A surface that mixes charged and oily side chains sets a binder two problems at once: it must cover nonpolar groups without stranding the charges beside them, and replace the hydrogen bonds that water supplied. The target here, the alphaproteobacterial UPF0235 protein FHS83_001546, offers such a mixture across its strands and helices. Every structure and binding outcome below comes from a predictive model, not from experiment.

Target sequence: MDETVTFHVRLTPKGGRDAVEGWETASDGSRHVKARVRAVPEDGKANAALVQLLAKTLGVPKSAIEIVAGATARLKRIEARGENLRARLEAL

Starting nanobody: QVQLVESGGGLVQAGGSLRLSCAASGRTPDIGAIGWFRQAPGKEREIVGAIDLIIDIEYYADSVRGRVTISRDYAQNTVYLQMNSLKPEDTAVYYCAADVNRRRILYRIASKYAYWGQGTQVTVSS

In silico complex, binder last:
């Protein structure tokens, strides 16, 4: 995989559906992706569901998606590997 | 049209930390991305990392991944490179560069960046 990119996701667990809801600007001007999953937050279930959701959305294997910070926080730092990821992320 | 000035370089012991700053002036709204590059003696200039200023997507070279973080101060038009767990191999002149083309081009290639700072020396001793 030639391209590795990092971005932020704000995750809502127990959110009624698994969905990527687009980009949002925080009050400090920084940008993150909003996402929700049905899974509960406990025992890493929401994180696993998020990885699966992001992999599907970006068209990469689950092994290409990693939560690199914020595993226990709603705002998570995500690393993704694959081709043309910047363009795919911008289109969300 | 865009001017970039790096600062924050210096001498640091291995294992230490350093934060570099890239202050932008001029037509700063035209900047779509900032890249950090470095050049060690006898080596080619190489990408360290980059940030897309439109959606805050970041890229980091494998040699520094997990040890560096790019951040920005929107009010001051400044981008930072926080470097931790520094190694002697990180010794180089560090440059920031600006891409004013809004194409989604690979951030690794120095020739894609139109504007460059003068560089700041980072020296990591054993």
């Amino acid at each position: 995989m030639d391209e590795t990119v990092t971005f932020h996701v704000r995750l809502t667990p127990k959110g009624g559906r698994d969905a990527v809801e687009g980009w949002e600007t925080a009050s400090d001007g920084s940008r993150h992706v909003k996402a929700r999953v049905r899974a509960v937050p406990e025992d890493g279930k929401a994180n696993a569901a998020l990885v699966q959701l992001l992999a599907k959305t970006l068209g990469v294997p689950k092994s290409a998606i990693e939560i690199v910070a914020g595993a226990t926080a709603r705002l998570k730092r995500i690393e993704a590997r694959g081709e043309n990821l910047r363009a795919r992320l911008e289109a969300l | 049209q865009v001017q970039l000035v790096e600062s924050g370089g210096g001498l640091v012991q291995a294992g230490g930390s350093l934060r570099l700053s890239c202050a932008a002036s001029g037509r700063t709204p035209d900047i779509g991305a900032i890249g950090w590059f470095r050049q060690a003696p006898g080596k080619e200039r190489e990408i360290v990392g980059a940030i897309d200023l439109i959606i805050d997507i970041e890229y980091y070279a494998d040699s520094v991944r997990g040890r560096v973080t790019i951040s920005r101060d929107y009010a001051q038009n400044t981008v930072y490179l926080q470097m931790n767990s520094l190694k002697p191999e990180d010794t180089a002149v560090y440059y920031c560069a600006a891409d004013v083309n809004r194409r989604r081009i690979l951030y690794r290639i120095a020739s894609k960046y139109a504007y460059w700072g003068q560089g700041t020396q980072v020296t990591v001793s054993s």

Both chains are numbered sequentially, without an antibody numbering scheme. The starting nanobody, which the model cannot place reliably on the target, is the first running best.

## Step 1: D52I and D56H

D52I and D56H, both in CDR2, have a negative predicted effect. Two acidic side chains give way to a branched hydrocarbon and an imidazole ring. Neither design docks convincingly, so contacts cannot explain the decline, and the pair is dropped.

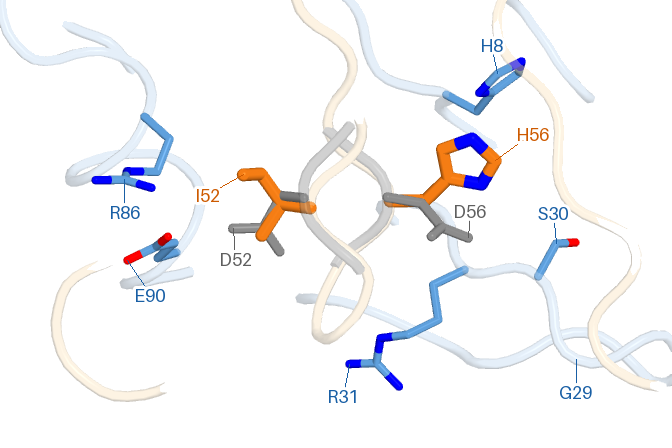
D52I and D56H near target His8, Arg31, Arg86 and Glu90, with old side chains gray, new ones orange and target residues blue. In every panel, a dashed line is a polar contact in that particular model; the text follows the consensus of the predictions, so the two can differ.

## Step 2: E58D and R108S

E58D in CDR2 and R108S in CDR3 are predicted to be harmless, though no help. One shortens an acid and the other removes a positive charge. With the placement still uncertain, this says little about either position. The running best stays.

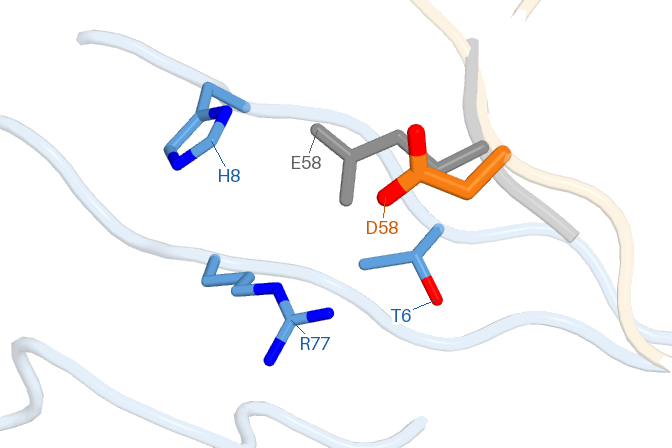
E58D with target Thr6, His8 and Arg77.

## Step 3: D56H and Y107E

Pairing D56H with Y107E gives a design that is inferior by the score. CDR2 loses an acid while CDR3 trades an aromatic ring for one. No dependable binding mode emerges to show which matters, and neither is kept.

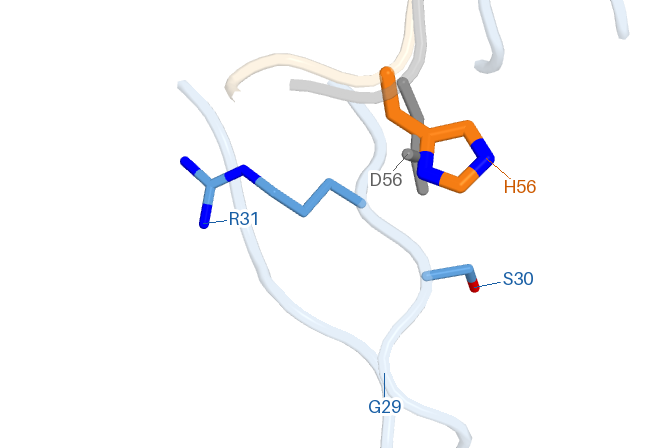
D56H beside target Gly29, Ser30 and Arg31.

## Step 4: I55S and Y59L

With I55S and Y59L, the nanobody is predicted to bind more weakly. Both mutations shrink CDR2 side chains, leaving less surface to bury. That is only a possible cause, since the docking remains unresolved. Both are discarded.

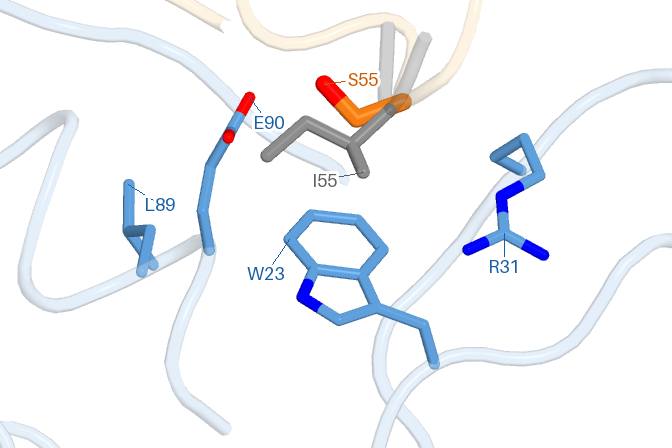
I55S with target Trp23, Arg31, Leu89 and Glu90.

## Step 5: I55D and R103E

I55D and R103E are predicted to be harmful together. They put an acid in place of a CDR2 hydrocarbon and reverse a CDR3 charge. There are no trustworthy contacts to interpret, and the starting design remains the running best.

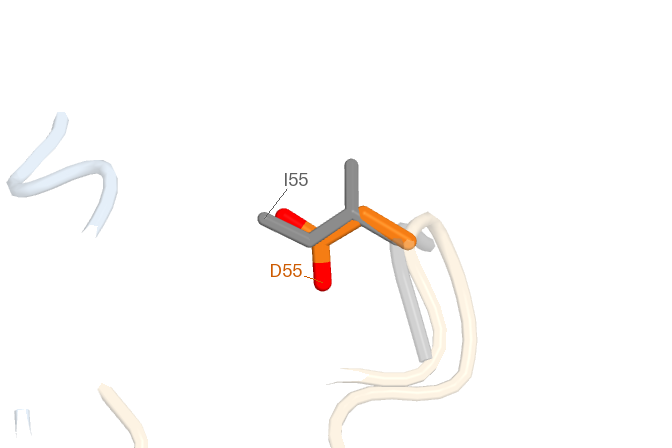
I55D, with the old binder laid onto the new pose and no target residue near enough to draw.

## Step 6: I54K and R108D

I54K with R108D leaves the predicted outcome essentially unchanged. CDR2 gains a positive charge and CDR3 has one reversed, but the nanobody still finds no well-defined position. The pair is not adopted.

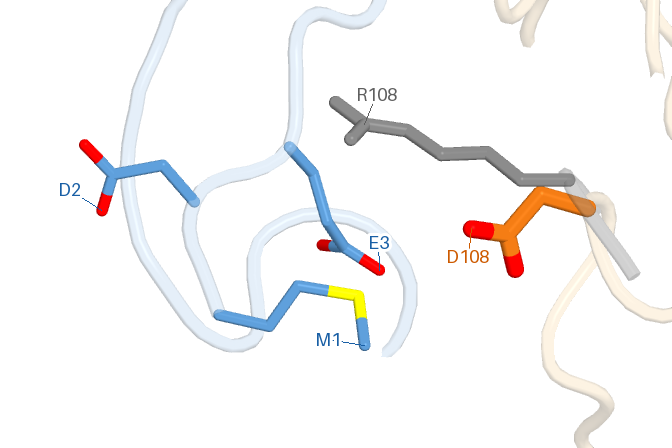
R108D near target Met1, Asp2 and Glu3.

## Step 7: I55D and I57F

The predicted effect of I55D plus I57F is negative. Two CDR2 isoleucines become an acid and an aromatic residue, again without a credible complex to explain the result. Both mutations are set aside.

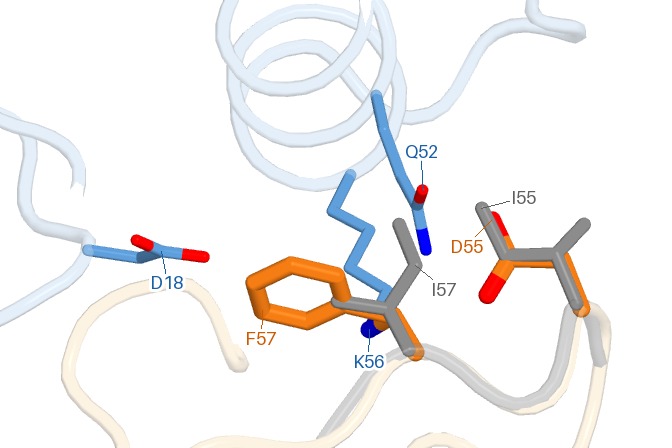
I57F and I55D near target Asp18, Gln52 and Lys56, with the old binder laid onto the new pose.

## Step 8: I55L and Y107W

I55L and Y107W make a design that is far superior by the score. A definite binding mode appears: binder Leu55 rests against target Trp23 and Glu90, while binder Trp107 lies against target Arg86 in a helix.

Leucine branches one carbon farther from the backbone than isoleucine, which may let it fit the target's indole ring better. Tryptophan offers a broad face suited to arginine's flat, charged tip. The credit cannot be divided, and both mutations enter the new running best.

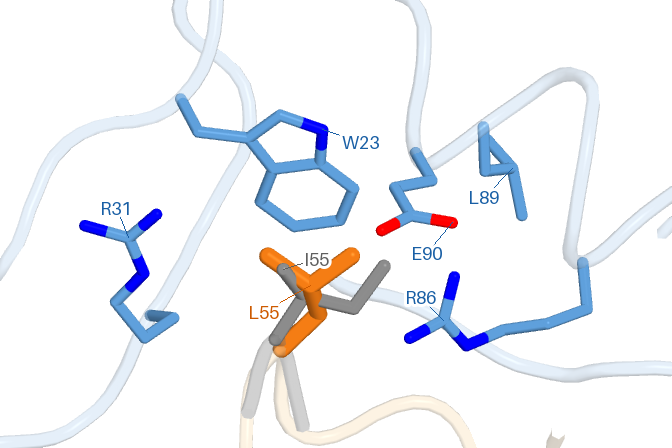
I55L among target Trp23, Arg31, Arg86, Leu89 and Glu90.

## Step 9: L55E and Y59K

L55E and Y59K make the modelled interface deteriorate sharply, and the reliable placement is lost. Binder Leu55 had covered target Trp23 and Glu90, whereas binder Tyr59 only grazed target Thr4. A glutamate at 55 would plausibly be costly to bury and be repelled by Glu90, though the lysine may contribute too. Neither is retained.

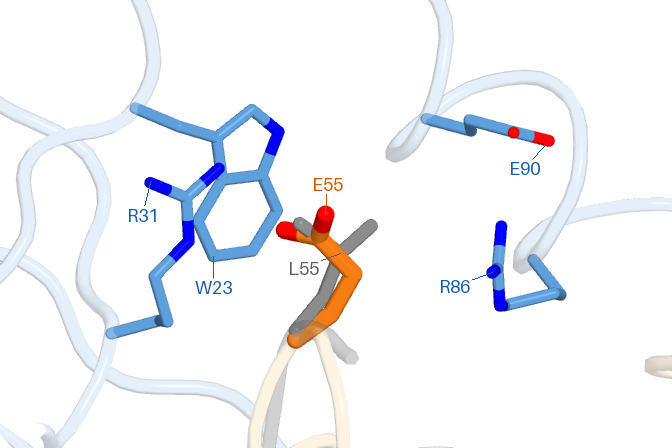
L55E near target Trp23, Arg31, Arg86 and Glu90, with the variant laid onto the earlier design's pose.

## Step 10: E58H and R108N

E58H with R108N is predicted to bind much more weakly. Binder Glu58 had lain against target Thr6 and formed a salt bridge with target Arg77. Histidine keeps only the backbone hydrogen bond to Thr6. Binder Arg108 had paired with target Glu3, and asparagine finds no lasting partner.

Losing two salt bridges is a likely cause. Changes at these positions made little difference in step 2, perhaps because there was no settled interface to disrupt. The running best stands.

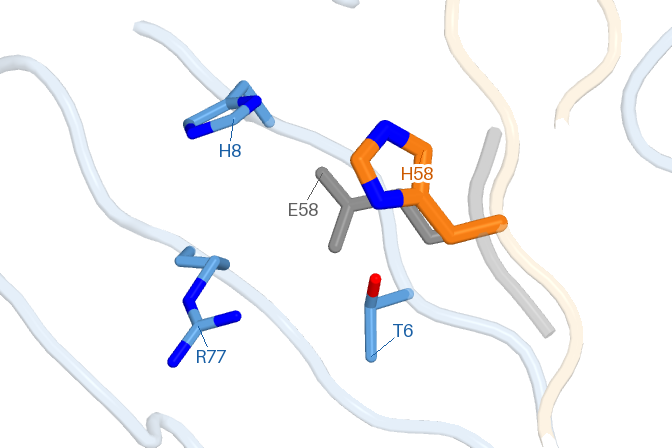
E58H with target Thr6, His8 and Arg77.

## Step 11: L55F and I57W

L55F and I57W are predicted to be very harmful. Binder Ile57 had nestled among target Val5, Trp23, Arg86 and Leu89, with binder Leu55 sharing Trp23. With aromatic rings at both positions, the model no longer settles on a complex. The patch may lack room for them, so both mutations are rejected.

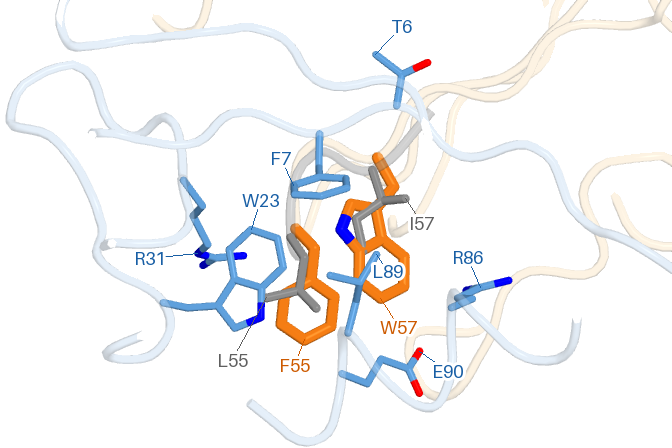
I57W and L55F with target Trp23, Arg86, Leu89, Glu90 and neighbouring residues.

## Step 12: D56G and W107Y

Combining D56G and W107Y yields a design far inferior by the score. Binder Asp56 had hydrogen-bonded to the backbone of target Arg31, while glycine merely brushes target Thr6. Binder Tyr107 fails to keep tryptophan's hold on target Arg86. Either loss could account for the decline, and the running best keeps both residues.

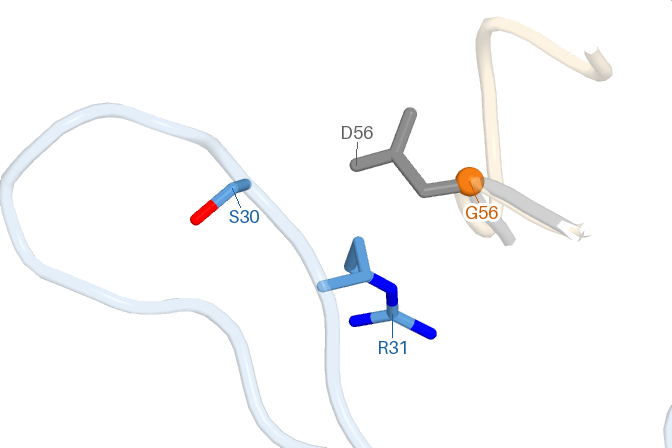
D56G beside target Ser30 and Arg31.

## Step 13: R104E and A110I

With R104E and A110I in CDR3, the modelled interface improves. Neither position touches the target consistently, before or after, but binder Trp107 gains contact with target Val5. The charge reversal or the bulkier side chain may reposition the loop, although the contacts do not establish this. Both mutations are carried forward.

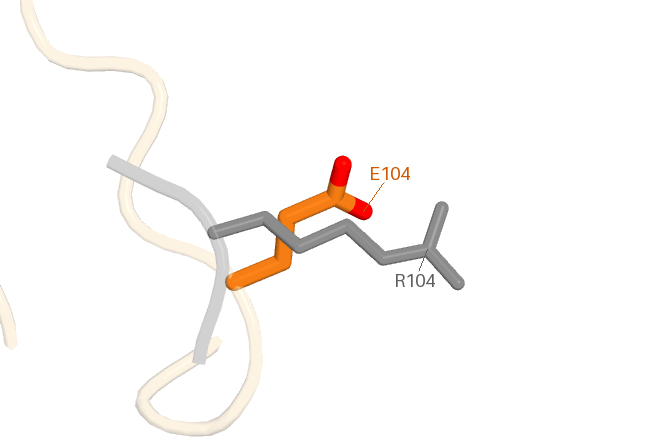
R104E, with no target residue close enough to draw.

## Step 14: L55G and D56N

L55G and D56N have a strongly negative predicted effect, leaving the docking uncertain again. Glycine removes the side chain that met target Trp23 and Glu90. Asparagine neutralizes the acid that bonded to the backbone of target Arg31. The pair is discarded.

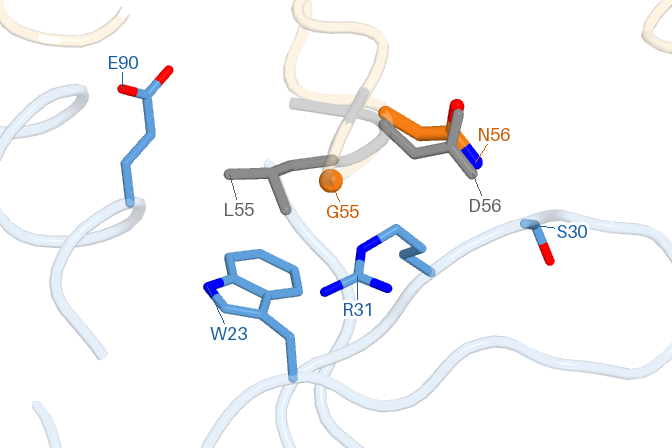
D56N and L55G with target Trp23, Ser30, Arg31 and Glu90.

## Step 15: D56N and Y59N

D56N, this time with Y59N, is predicted to bind far more weakly. Binder Asn56 bonds to target His8 instead of the Arg31 backbone, and binder Asn59 bonds to the backbone of target Thr4, which tyrosine scarcely reached. Binder Asp52 also gains packing against target Arg86, and binder Trp107 a hydrogen bond to target Glu3.

Meanwhile, binder Ile54 loses its backbone bond to target Arg31, binder Ile57 its contact with target Val5, and binder Arg65 its salt bridge with target Glu79. The new contacts apparently do not repay these losses, so the running best is unchanged.

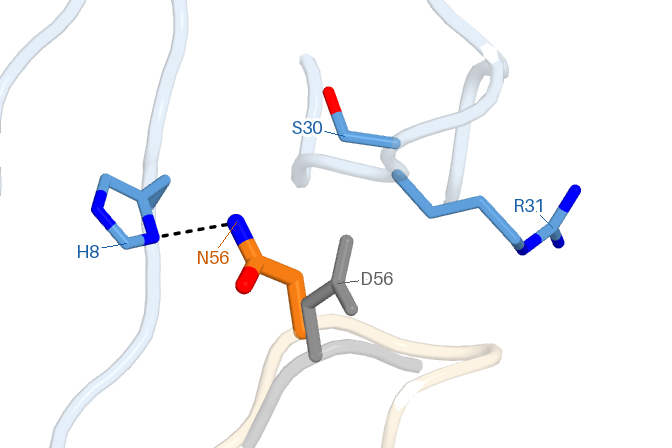
D56N with target His8, Ser30 and Arg31.

## Step 16: D52G and I54R

D52G and I54R are predicted to be helpful, and both are kept. Binder position 54 retains its backbone hydrogen bond to target Arg31, while glycine at 52 gives up a salt bridge with target Arg86.

That arginine changes partners: binder Tyr59 now lies against it and target Val5, binder Ile105 makes a backbone hydrogen bond to it, and binder Trp107 leaves both target residues. Removing the aspartate may free Arg86 for this arrangement, but neither mutation is tested alone.

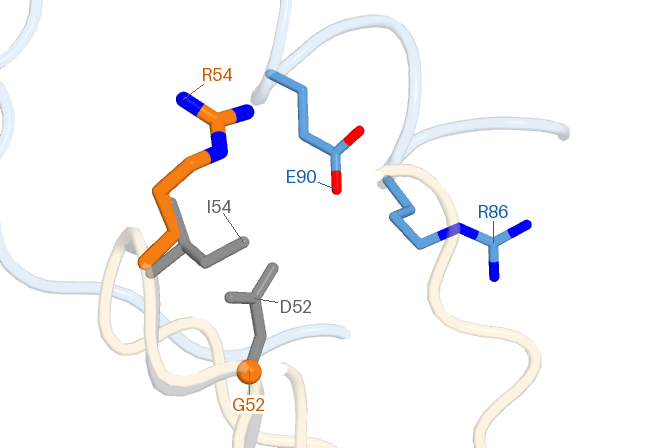
I54R and D52G with target Arg86 and Glu90.

## What this target wants

The best design overall comes from step 16 and carries D52G, I54R, I55L, R104E, Y107W and A110I. It is far superior to the start by the score, with a confidently modelled interface.

Final nanobody: QVQLVESGGGLVQAGGSLRLSCAASGRTPDIGAIGWFRQAPGKEREIVGAIGLRLDIEYYADSVRGRVTISRDYAQNTVYLQMNSLKPEDTAVYYCAADVNRREILWRIISKYAYWGQGTQVTVSS

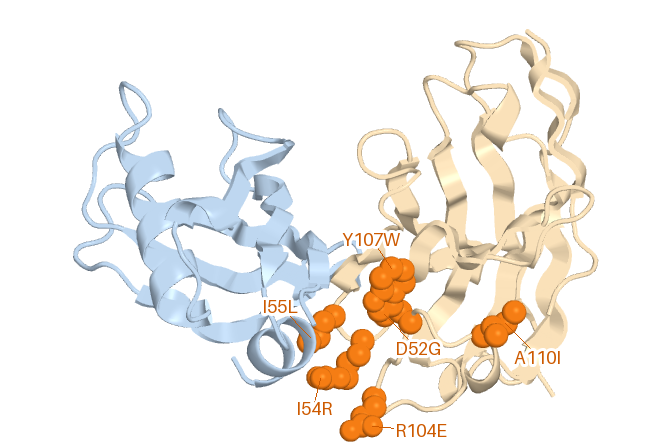
The final complex, with the target pale blue, the binder pale orange and side chains that differ from the start as orange spheres.

The predictions favor an interface carried by CDR2. Medium-sized aliphatic side chains, binder Leu55 and Ile57, cover target Trp23 and reach Glu90 and Leu89 respectively. The ring of binder Tyr59 meets target Val5 and Arg86, and the backbone of binder Ile105 also holds that arginine. Trp107 arrives with the first reliable complex, though its packing does not persist.

Around this core, the model favors acids at binder positions 56 and 58: aspartate for the backbone of target Arg31, and glutamate for target Arg77. Backbone bonds link binder Arg54 to target Arg31 and binder Glu58 to target Thr6. The nanobody framework contributes too, with Tyr60 bonding to target Arg77, Tyr74 against target Gly29 and Ser30, and Arg65 pairing with target Glu79 despite the nearby like charge of Arg81.

The predictions argue against tiny, polar or acidic residues at binder position 55, aromatic bulk at 55 and 57 together, and removing the acids at 56 and 58. Because the mutations all come in pairs, each single-position preference remains an inference.